The target was a bacterial phosphotyrosine protein phosphatase I domain-containing protein.

Target sequence: MRNILFVCSRNQWRSPTAEQVWRRHPELSVRSAGTSPKARKTIGPADLRWADVILVMEDKHKHRLMADYGRLLQHKQVHVLDIPDDYQYMDPELVEILQTSVACLLELTNF

Starting minibinder sequence: NMLLDYVERQLKQVVADVLNKYPVIEDTRALFQQAFEKTLEKARNVAEKFKNAGPEDQAQVAKYMRIQVKQLRKKLERMVKEQDARLAQ

Computed backbone of the complex, before any changes:
């Protein structure tokens, strides 16, 4: 069982889609959060301590997390998915990208 | 690895296509090179993780690689838009 945290800016489209896509996977426990103080759920230190792997949508999200929480992230896996802010919640193209990219990054077979 | 060689060629073609389509200053060309190298490294890592995988997993790896090629193009085009916005100021 691995704890996966998905991160974008406002936690409205991309990261909640990732959470929904992977919500029921038997090997994963998933959460999503945003870097913005205006996000639906703003990331905090408890989320970072909980996470085994952090998957951010863009480089700017990683830079923001490192600036605000560098100490907490020192030994965490942080991967950048490179998914732009072009998608609404559960967009089929976004779902496909998230299914494939996350499965390959986390080495989930038969996905 | 034949798939990885093919993917590298596709990533190079994406860079070339964007450079042919838009005027790109040297600072942005450096960002293109960094994005290309990062994308290729991600592809190499996934290819290594799945080097002994069966046919169904190999098909998913190929799909992952196709997605990486597409996402690189989007990333480069965003870099051009950001360049143009800065230059217009």

All structures and binding outcomes here were predicted, not measured.

Round 1 made Lys63Leu + Lys75Tyr in the binder's third helix. Lys63 had lain against target Glu96 and Thr100, forming a salt bridge with the glutamate, and Lys75 had bridged target Asp59 and Asp82. Against the starting sequence, the variant's predicted binding was judged far worse, so the start remained the working design. No reliable pose emerged. Removing two positive charges from an acidic surface was a likely cause.

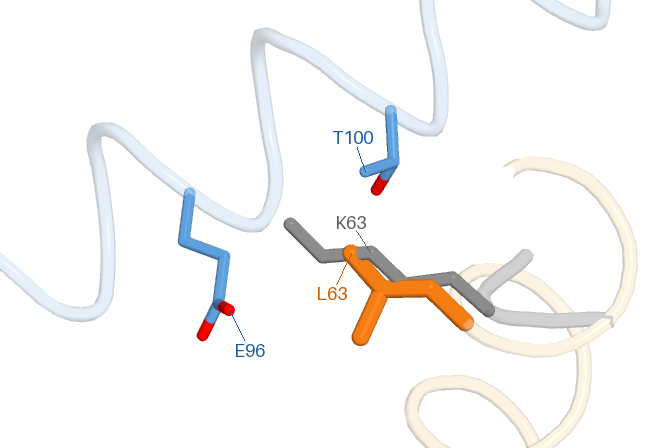
Lys63Leu beside target Glu96 and Thr100, with the old side chain gray, the new one orange and target residues blue. These views use one predicted model apiece and draw its polar contacts as dashes; only those that persist from model to model count as bonds in the text.

Round 2 made Gln60Met, early in helix 3, where the glutamine had rested on target Phe111. Its predicted effect was to improve binding, and it entered the working design. The methionine settled against target Ala103 and Cys104, whose small nonpolar side chains probably suited a flexible hydrophobic partner better than an amide.

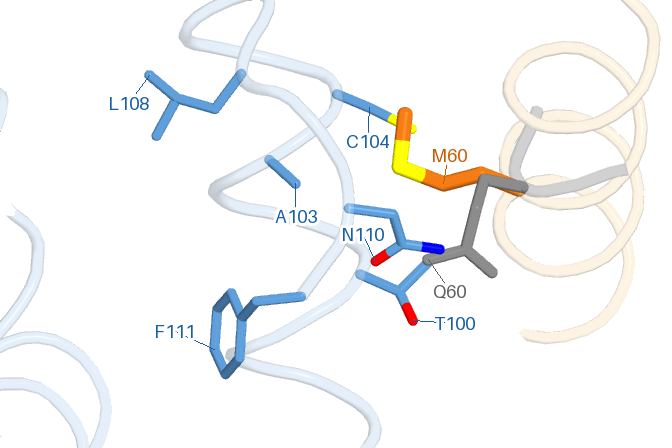
Gln60Met with target Ala103, Cys104 and Phe111.

Round 3 made Lys49Ala + Gln71Leu. Lys49, in helix 2, had touched target Glu107 and hydrogen-bonded to the backbone of target Leu105. Gln71, in helix 3, had only grazed target Asp82, Pro84, Tyr87 and Ile97. Predicted affinity improved greatly over the working design, and both mutations were kept.

Ala49 still touched target Glu107, and Leu71 packed against target Ile97. Binder Asp57 gained a hydrogen bond to the backbone of target Asn110, binder Tyr64 met target Thr100, and binder Lys74 traded target Tyr87 and Glu93 for a salt bridge with Asp86. Replacing a loosely held amide with a hydrophobic contact plausibly helped, but neither mutation was tested alone.

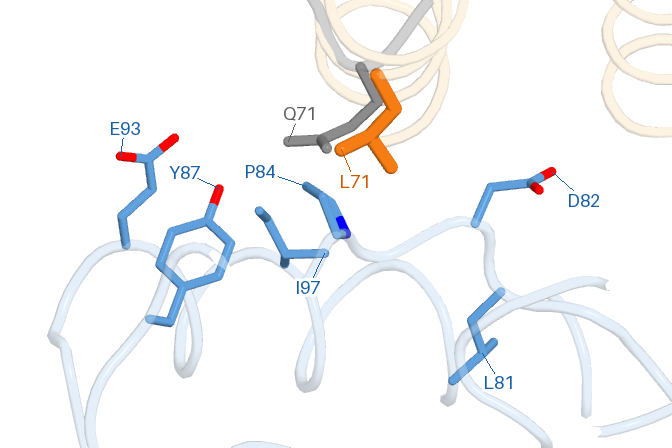
Gln71Leu with target Asp82, Pro84, Tyr87 and Ile97.

Round 4 made Glu56Ala + Asp57Glu near the start of helix 3. Glu56 had brushed target Asn110, while Asp57 had bonded to that residue's backbone and touched target Thr109. The computed verdict was neutral, and the pair was not kept. Ala56 had no lasting contact, Glu57 only skimmed target Thr109, and binder Tyr64 left target Thr100. The lost contacts apparently mattered little.

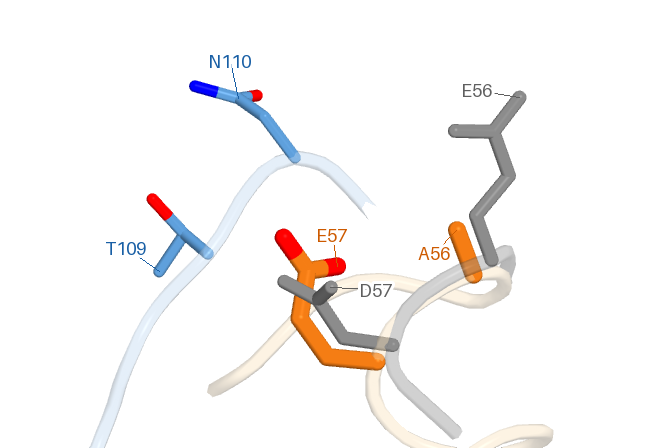
Glu56Ala + Asp57Glu with target Thr109 and Asn110.

Round 5 made Tyr64Leu + Ile67Met in the middle of helix 3. Tyr64 had covered target Thr100, Ser101 and Cys104, and Ile67 had met target Ile97 and Thr100. Against the working design, modelled binding was judged far worse, and the pair was dropped. The binder could not be placed with confidence. Losing the ring, the branched isoleucine or both may have spoiled the fit against the target helix.

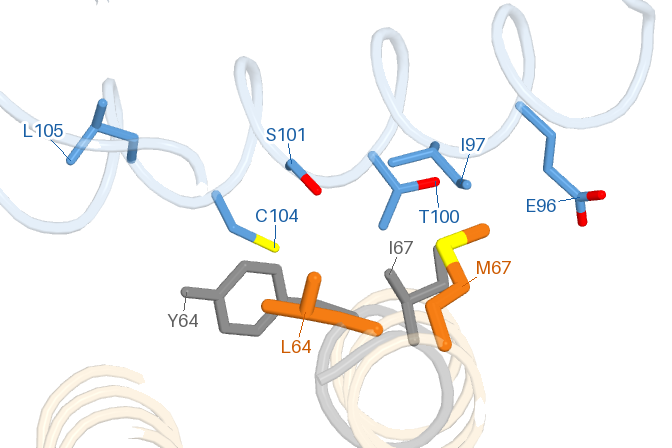
Tyr64Leu + Ile67Met with target Ile97, Thr100, Ser101 and Cys104.

Round 6 made Ala49His + Leu71Trp, replacing residues that had touched target Glu107 and Ile97, respectively. The predicted effect was to reduce binding sharply, and neither was kept. His49 contacted target Glu107 and Leu108 and bonded to the former's backbone, while Trp71 reached target Pro84 as well as Ile97. Binder Asp57 lost its hold on target Thr109 and Asn110. The bulkier side chains may have shifted the binder, though the contacts alone did not explain so large a loss.

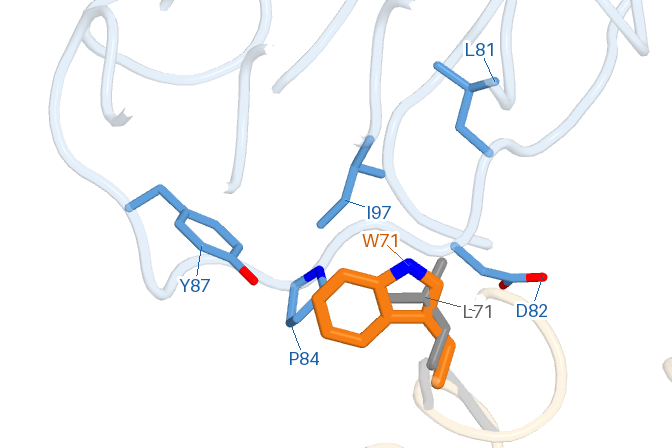
Leu71Trp with target Pro84, Tyr87 and Ile97.

Round 7 made Asp57Lys + Ile67Met. Asp57 had held target Thr109 and Asn110, and Ile67 had sat on target Ile97 and Thr100. Predicted affinity fell far below that of the working design, which stood. Lys57 formed a salt bridge with target Glu107, and Met67 lay against target Glu93, Glu96 and Ile97.

Despite some other new contacts, binder Lys42 lost its backbone hydrogen bond to target Val80, binder Ala49 left target Glu107, and binder Lys63 lost its bridge to target Glu96, suggesting a widely disturbed interface. Ile67Met was shared with round 5, which made it a suspect without isolating it.

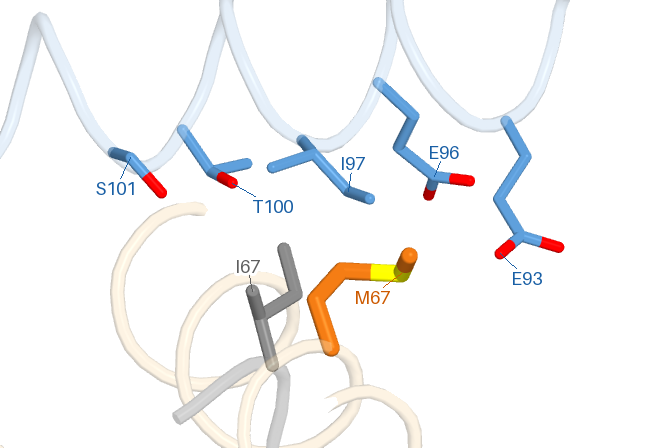
Ile67Met with target Glu93, Glu96, Ile97 and Thr100.

Round 8 made Lys38Asp + Tyr64Phe. Lys38, in helix 2, had no stable target contact in the working design, while Tyr64 had covered target Thr100, Ser101 and Cys104. The computed verdict was a gain, and both were carried forward. Asp38 also lacked a partner, but Phe64 packed against target Ser101, Cys104 and Leu105, and binder Lys42 reached that leucine too. Without its hydroxyl the ring may have sat better on this largely nonpolar patch, although a contribution from the charge reversal could not be excluded.

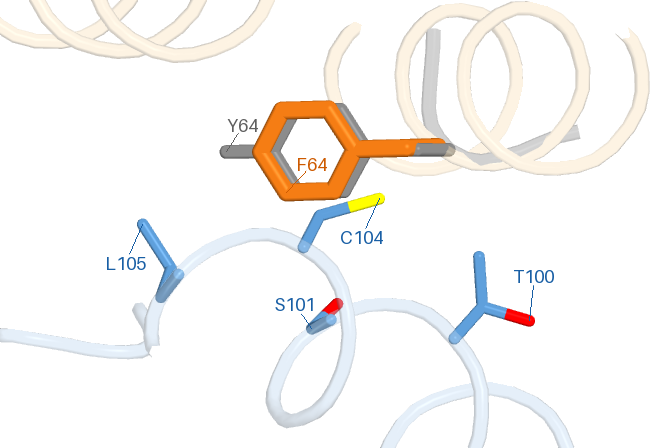
Tyr64Phe with target Thr100, Ser101, Cys104 and Leu105.

Round 9 made Asp57Gln, where the aspartate had engaged target Thr109 and Asn110. Predicted binding was judged equivalent to that of the working design, which was left unchanged. Gln57 bonded to the backbone of target Thr109 and, along with binder Met60, touched target Phe111. One set of loop contacts seemed to substitute for another.

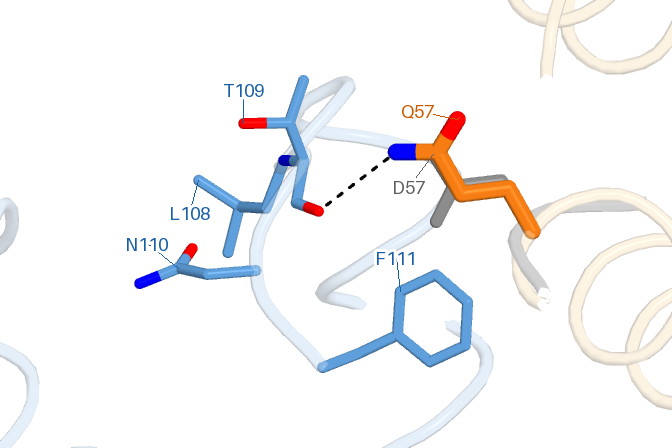
Asp57Gln with target Thr109, Asn110 and Phe111.

Round 10 made Phe50Ile + Asp57Ser. Phe50, in helix 2, had lain across target Cys104 and Glu107, and Asp57 against target Thr109 and Asn110. The modelled effect was to reduce binding, and the pair was discarded. Neither new residue held a contact. Binder Met60 moved from target Ala103 and Cys104 to Thr100 and Phe111, and binder Lys74 lost target Asp86. Since position 57 had tolerated other changes, the missing ring was the likelier cause.

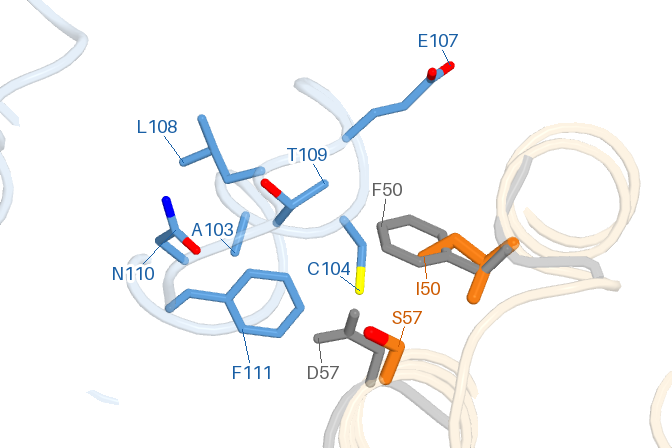
Phe50Ile + Asp57Ser with target Cys104, Glu107, Thr109 and Asn110.

Round 11 made Arg78Lys, late in helix 3, where the arginine had bridged target Asp86. Predicted affinity stayed about level, and the working design kept arginine. The lysine paired with target Glu58 but also sat near the like charge of target Lys60, apparently an even exchange overall.

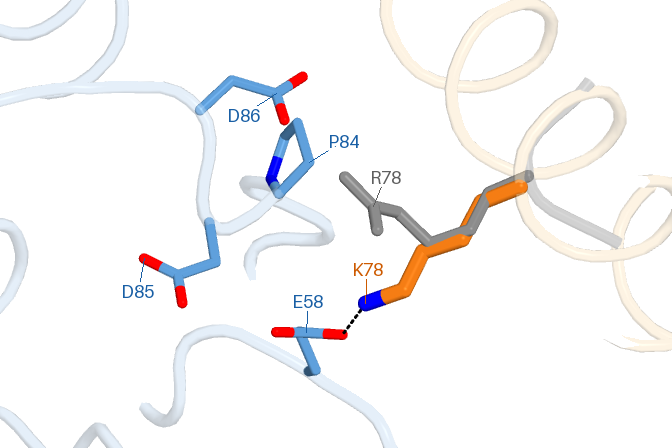
Arg78Lys with target Glu58 and Asp86.

Round 12 made Phe50Leu + Leu71Phe. Phe50 had contacted target Cys104 and Glu107, and Leu71 target Ile97. The computed verdict was a loss, and neither was adopted. Leu50 kept the same partners, while Phe71 spread over target Ile83, Pro84, Tyr87 and Ile97, so the contacts offered no clear explanation. Leucine may have covered its patch less fully, or the ring at 71 may have been too bulky, as suspected for tryptophan.

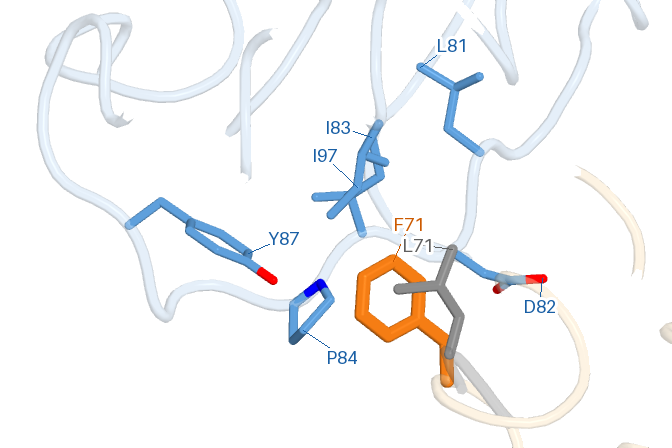
Leu71Phe with target Ile83, Pro84, Tyr87 and Ile97.

Round 13 made Asp57Leu + Arg78Tyr. Asp57 had met target Thr109 and Asn110, and Arg78 had paired with target Asp86. Modelled binding was judged equivalent, so the working design stood. Leu57 rested on target Thr109 and Phe111, Tyr78 found no steady partner, and binder Lys74 gained a hydrogen bond to target Tyr87. The arginine's salt bridge was probably either dispensable or offset by these contacts.

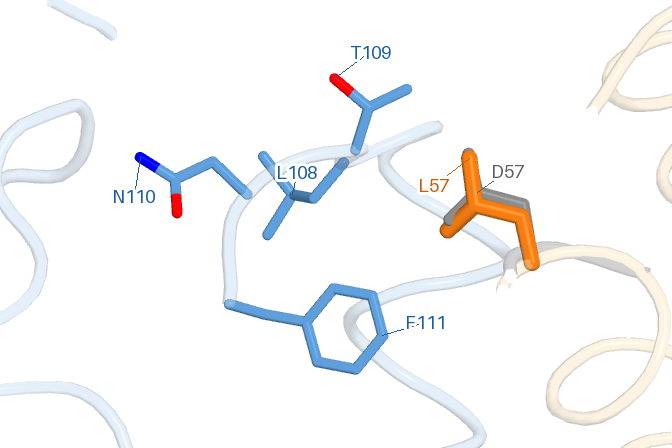
Asp57Leu with target Thr109, Asn110 and Phe111.

Round 14 made Arg29Lys in helix 2, where the arginine had no regular contact with the target. It did essentially nothing to predicted binding and was not kept. The lysine made no contact either, consistent with a charge-preserving swap outside the interface.

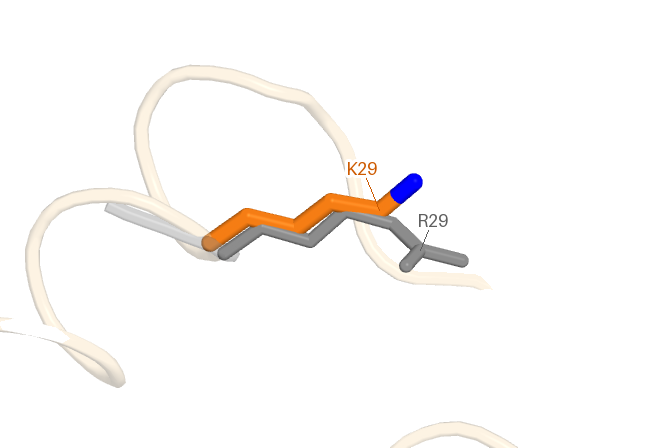
Arg29Lys, with no target residue near enough to draw.

Round 15 made Lys81Ala toward the end of helix 3, where the lysine had lacked a steady target partner. Predicted affinity was retained, and the working design stayed as it was. The alanine was likewise unengaged, suggesting that this charge contributed little.

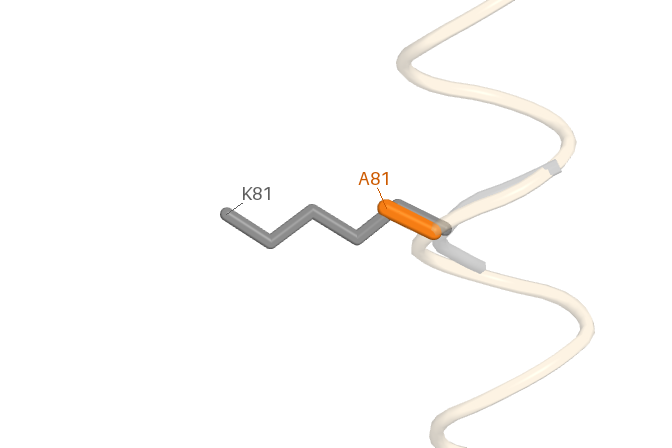
Lys81Ala, with no target residue within drawing range.

Round 16 made Asp57Thr, replacing the binder's link to target Thr109 and Asn110. The computed verdict was neutral, and the aspartate stayed. Thr57 only brushed target Phe111, while binder Met60 gained that residue and left target Ala103. The backbone hydrogen bond again appeared optional.

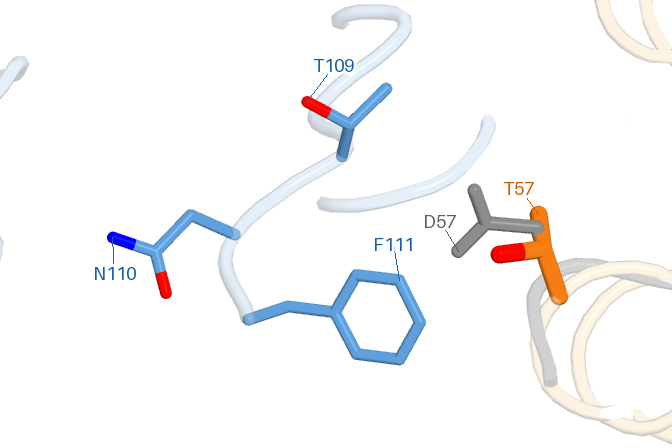
Asp57Thr with target Thr109, Asn110 and Phe111.

Round 17 made Phe50Met + Lys63Asn. Phe50 had covered target Cys104 and Glu107, and Lys63 had lain along target Thr100 and bridged Glu96. Predicted binding was judged worse than the working design's, and both were dropped. Met50 touched target Thr109 instead, and Asn63 hydrogen-bonded to target Thr100. Binder Arg66 took over the bridge to target Glu96, which apparently did not make up for losing the ring, the long lysine or both.

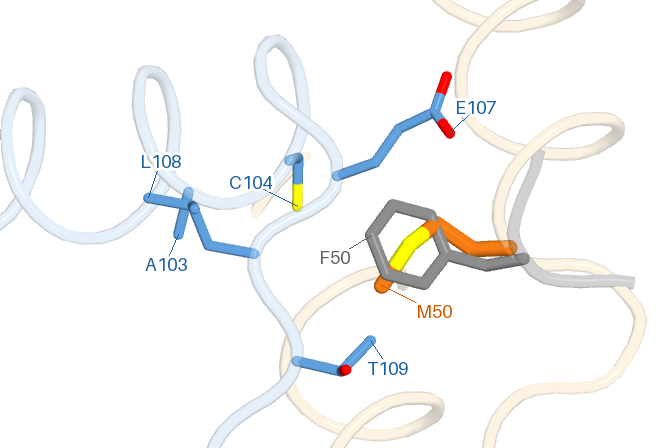
Phe50Met with target Cys104, Glu107 and Thr109.

Round 18 made Glu56Ala + Asp57Glu again, now alongside binder Asp38 and Phe64. Glu56 had grazed target Asn110, and Asp57 had held target Thr109 and Asn110. The pair did essentially nothing to modelled binding and was set aside. Ala56 sat free and Glu57 scarcely reached target Thr109, further suggesting that this edge bore little load.

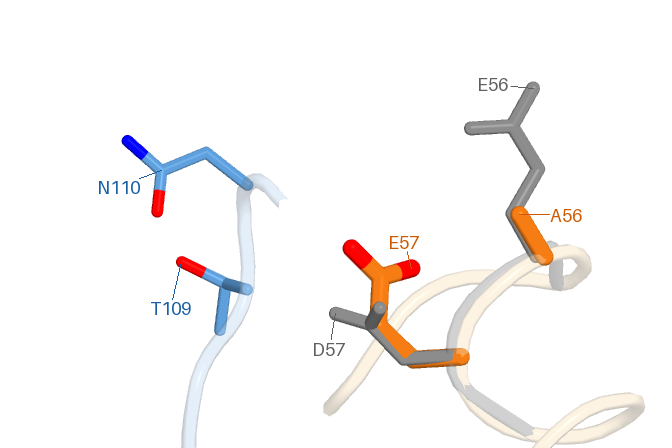
Glu56Ala + Asp57Glu beside target Thr109 and Asn110.

Round 19 made Asp57Glu alone, where the aspartate had touched target Thr109 and bonded to the backbone of Asn110. Predicted affinity was about unchanged, and the mutation was not kept. The glutamate only skimmed target Thr109, and binder Met60 picked up target Phe111, changes that were presumably minor or balanced out.

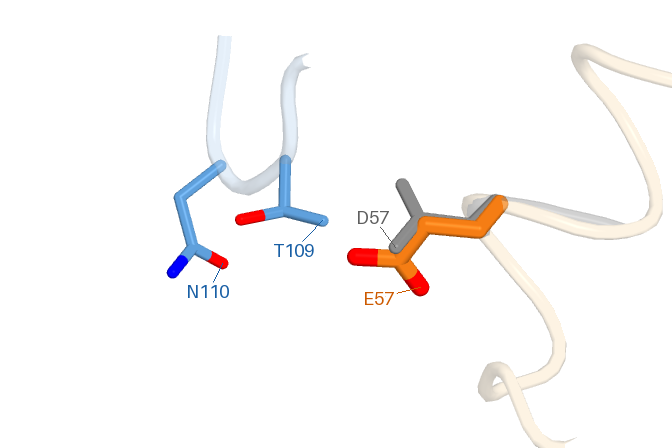
Asp57Glu with target Thr109 and Asn110.

The best design overall was that of round 8, carrying Lys38Asp + Lys49Ala + Gln60Met + Tyr64Phe + Gln71Leu. It was predicted to bind far better than the start, with a confidently modelled interface.

Final sequence: NMLLDYVERQLKQVVADVLNKYPVIEDTRALFQQAFEDTLEKARNVAEAFKNAGPEDQAMVAKFMRIQVKLLRKKLERMVKEQDARLAQ

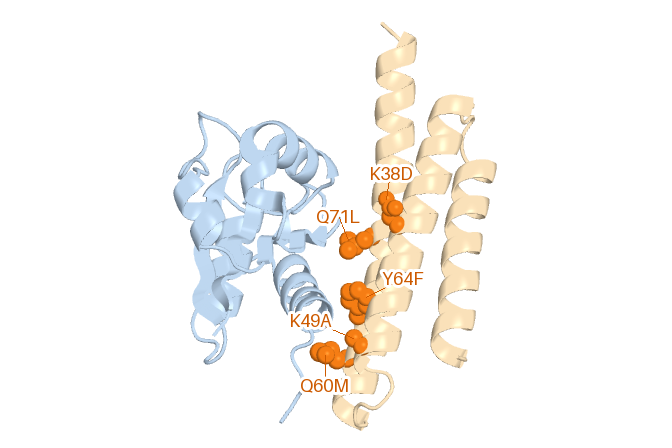
The final complex, with the target pale blue, the binder pale orange and side chains that differ from the start as orange spheres.

The predictions favored a hydrophobic binder surface along the target helix from Ile97 to Leu105. Binder Val46, Phe50, Met60 and Phe64 gathered around target Cys104, while binder Ile67 and Leu71 covered target Ile97. That meant phenyl rings at 50 and 64, a flexible nonpolar chain at 60 and medium, branched chains at 67 and 71, with a small alanine nearby at 49. Of these choices, only Met60 was tested by itself.

Around that core, the favored design met the target's acids with positive charges: binder Lys42 with target Asp82, binder Lys63 and Lys70 with target Glu96 and Glu93, binder Lys74 with target Asp86, and binder Lys75 with target Asp59 and Asp82. Binder positions 29, 56, 57, 78 and 81 accepted changes without predicted benefit, although lysine and serine at 57 appeared in losing pairs. On the evidence of paired mutations, the predictions disfavored removing the ring at 50 or 64, placing methionine at 67 or an aromatic at 71, and giving up the lysine at 63 or 75, even where new contacts appeared in return.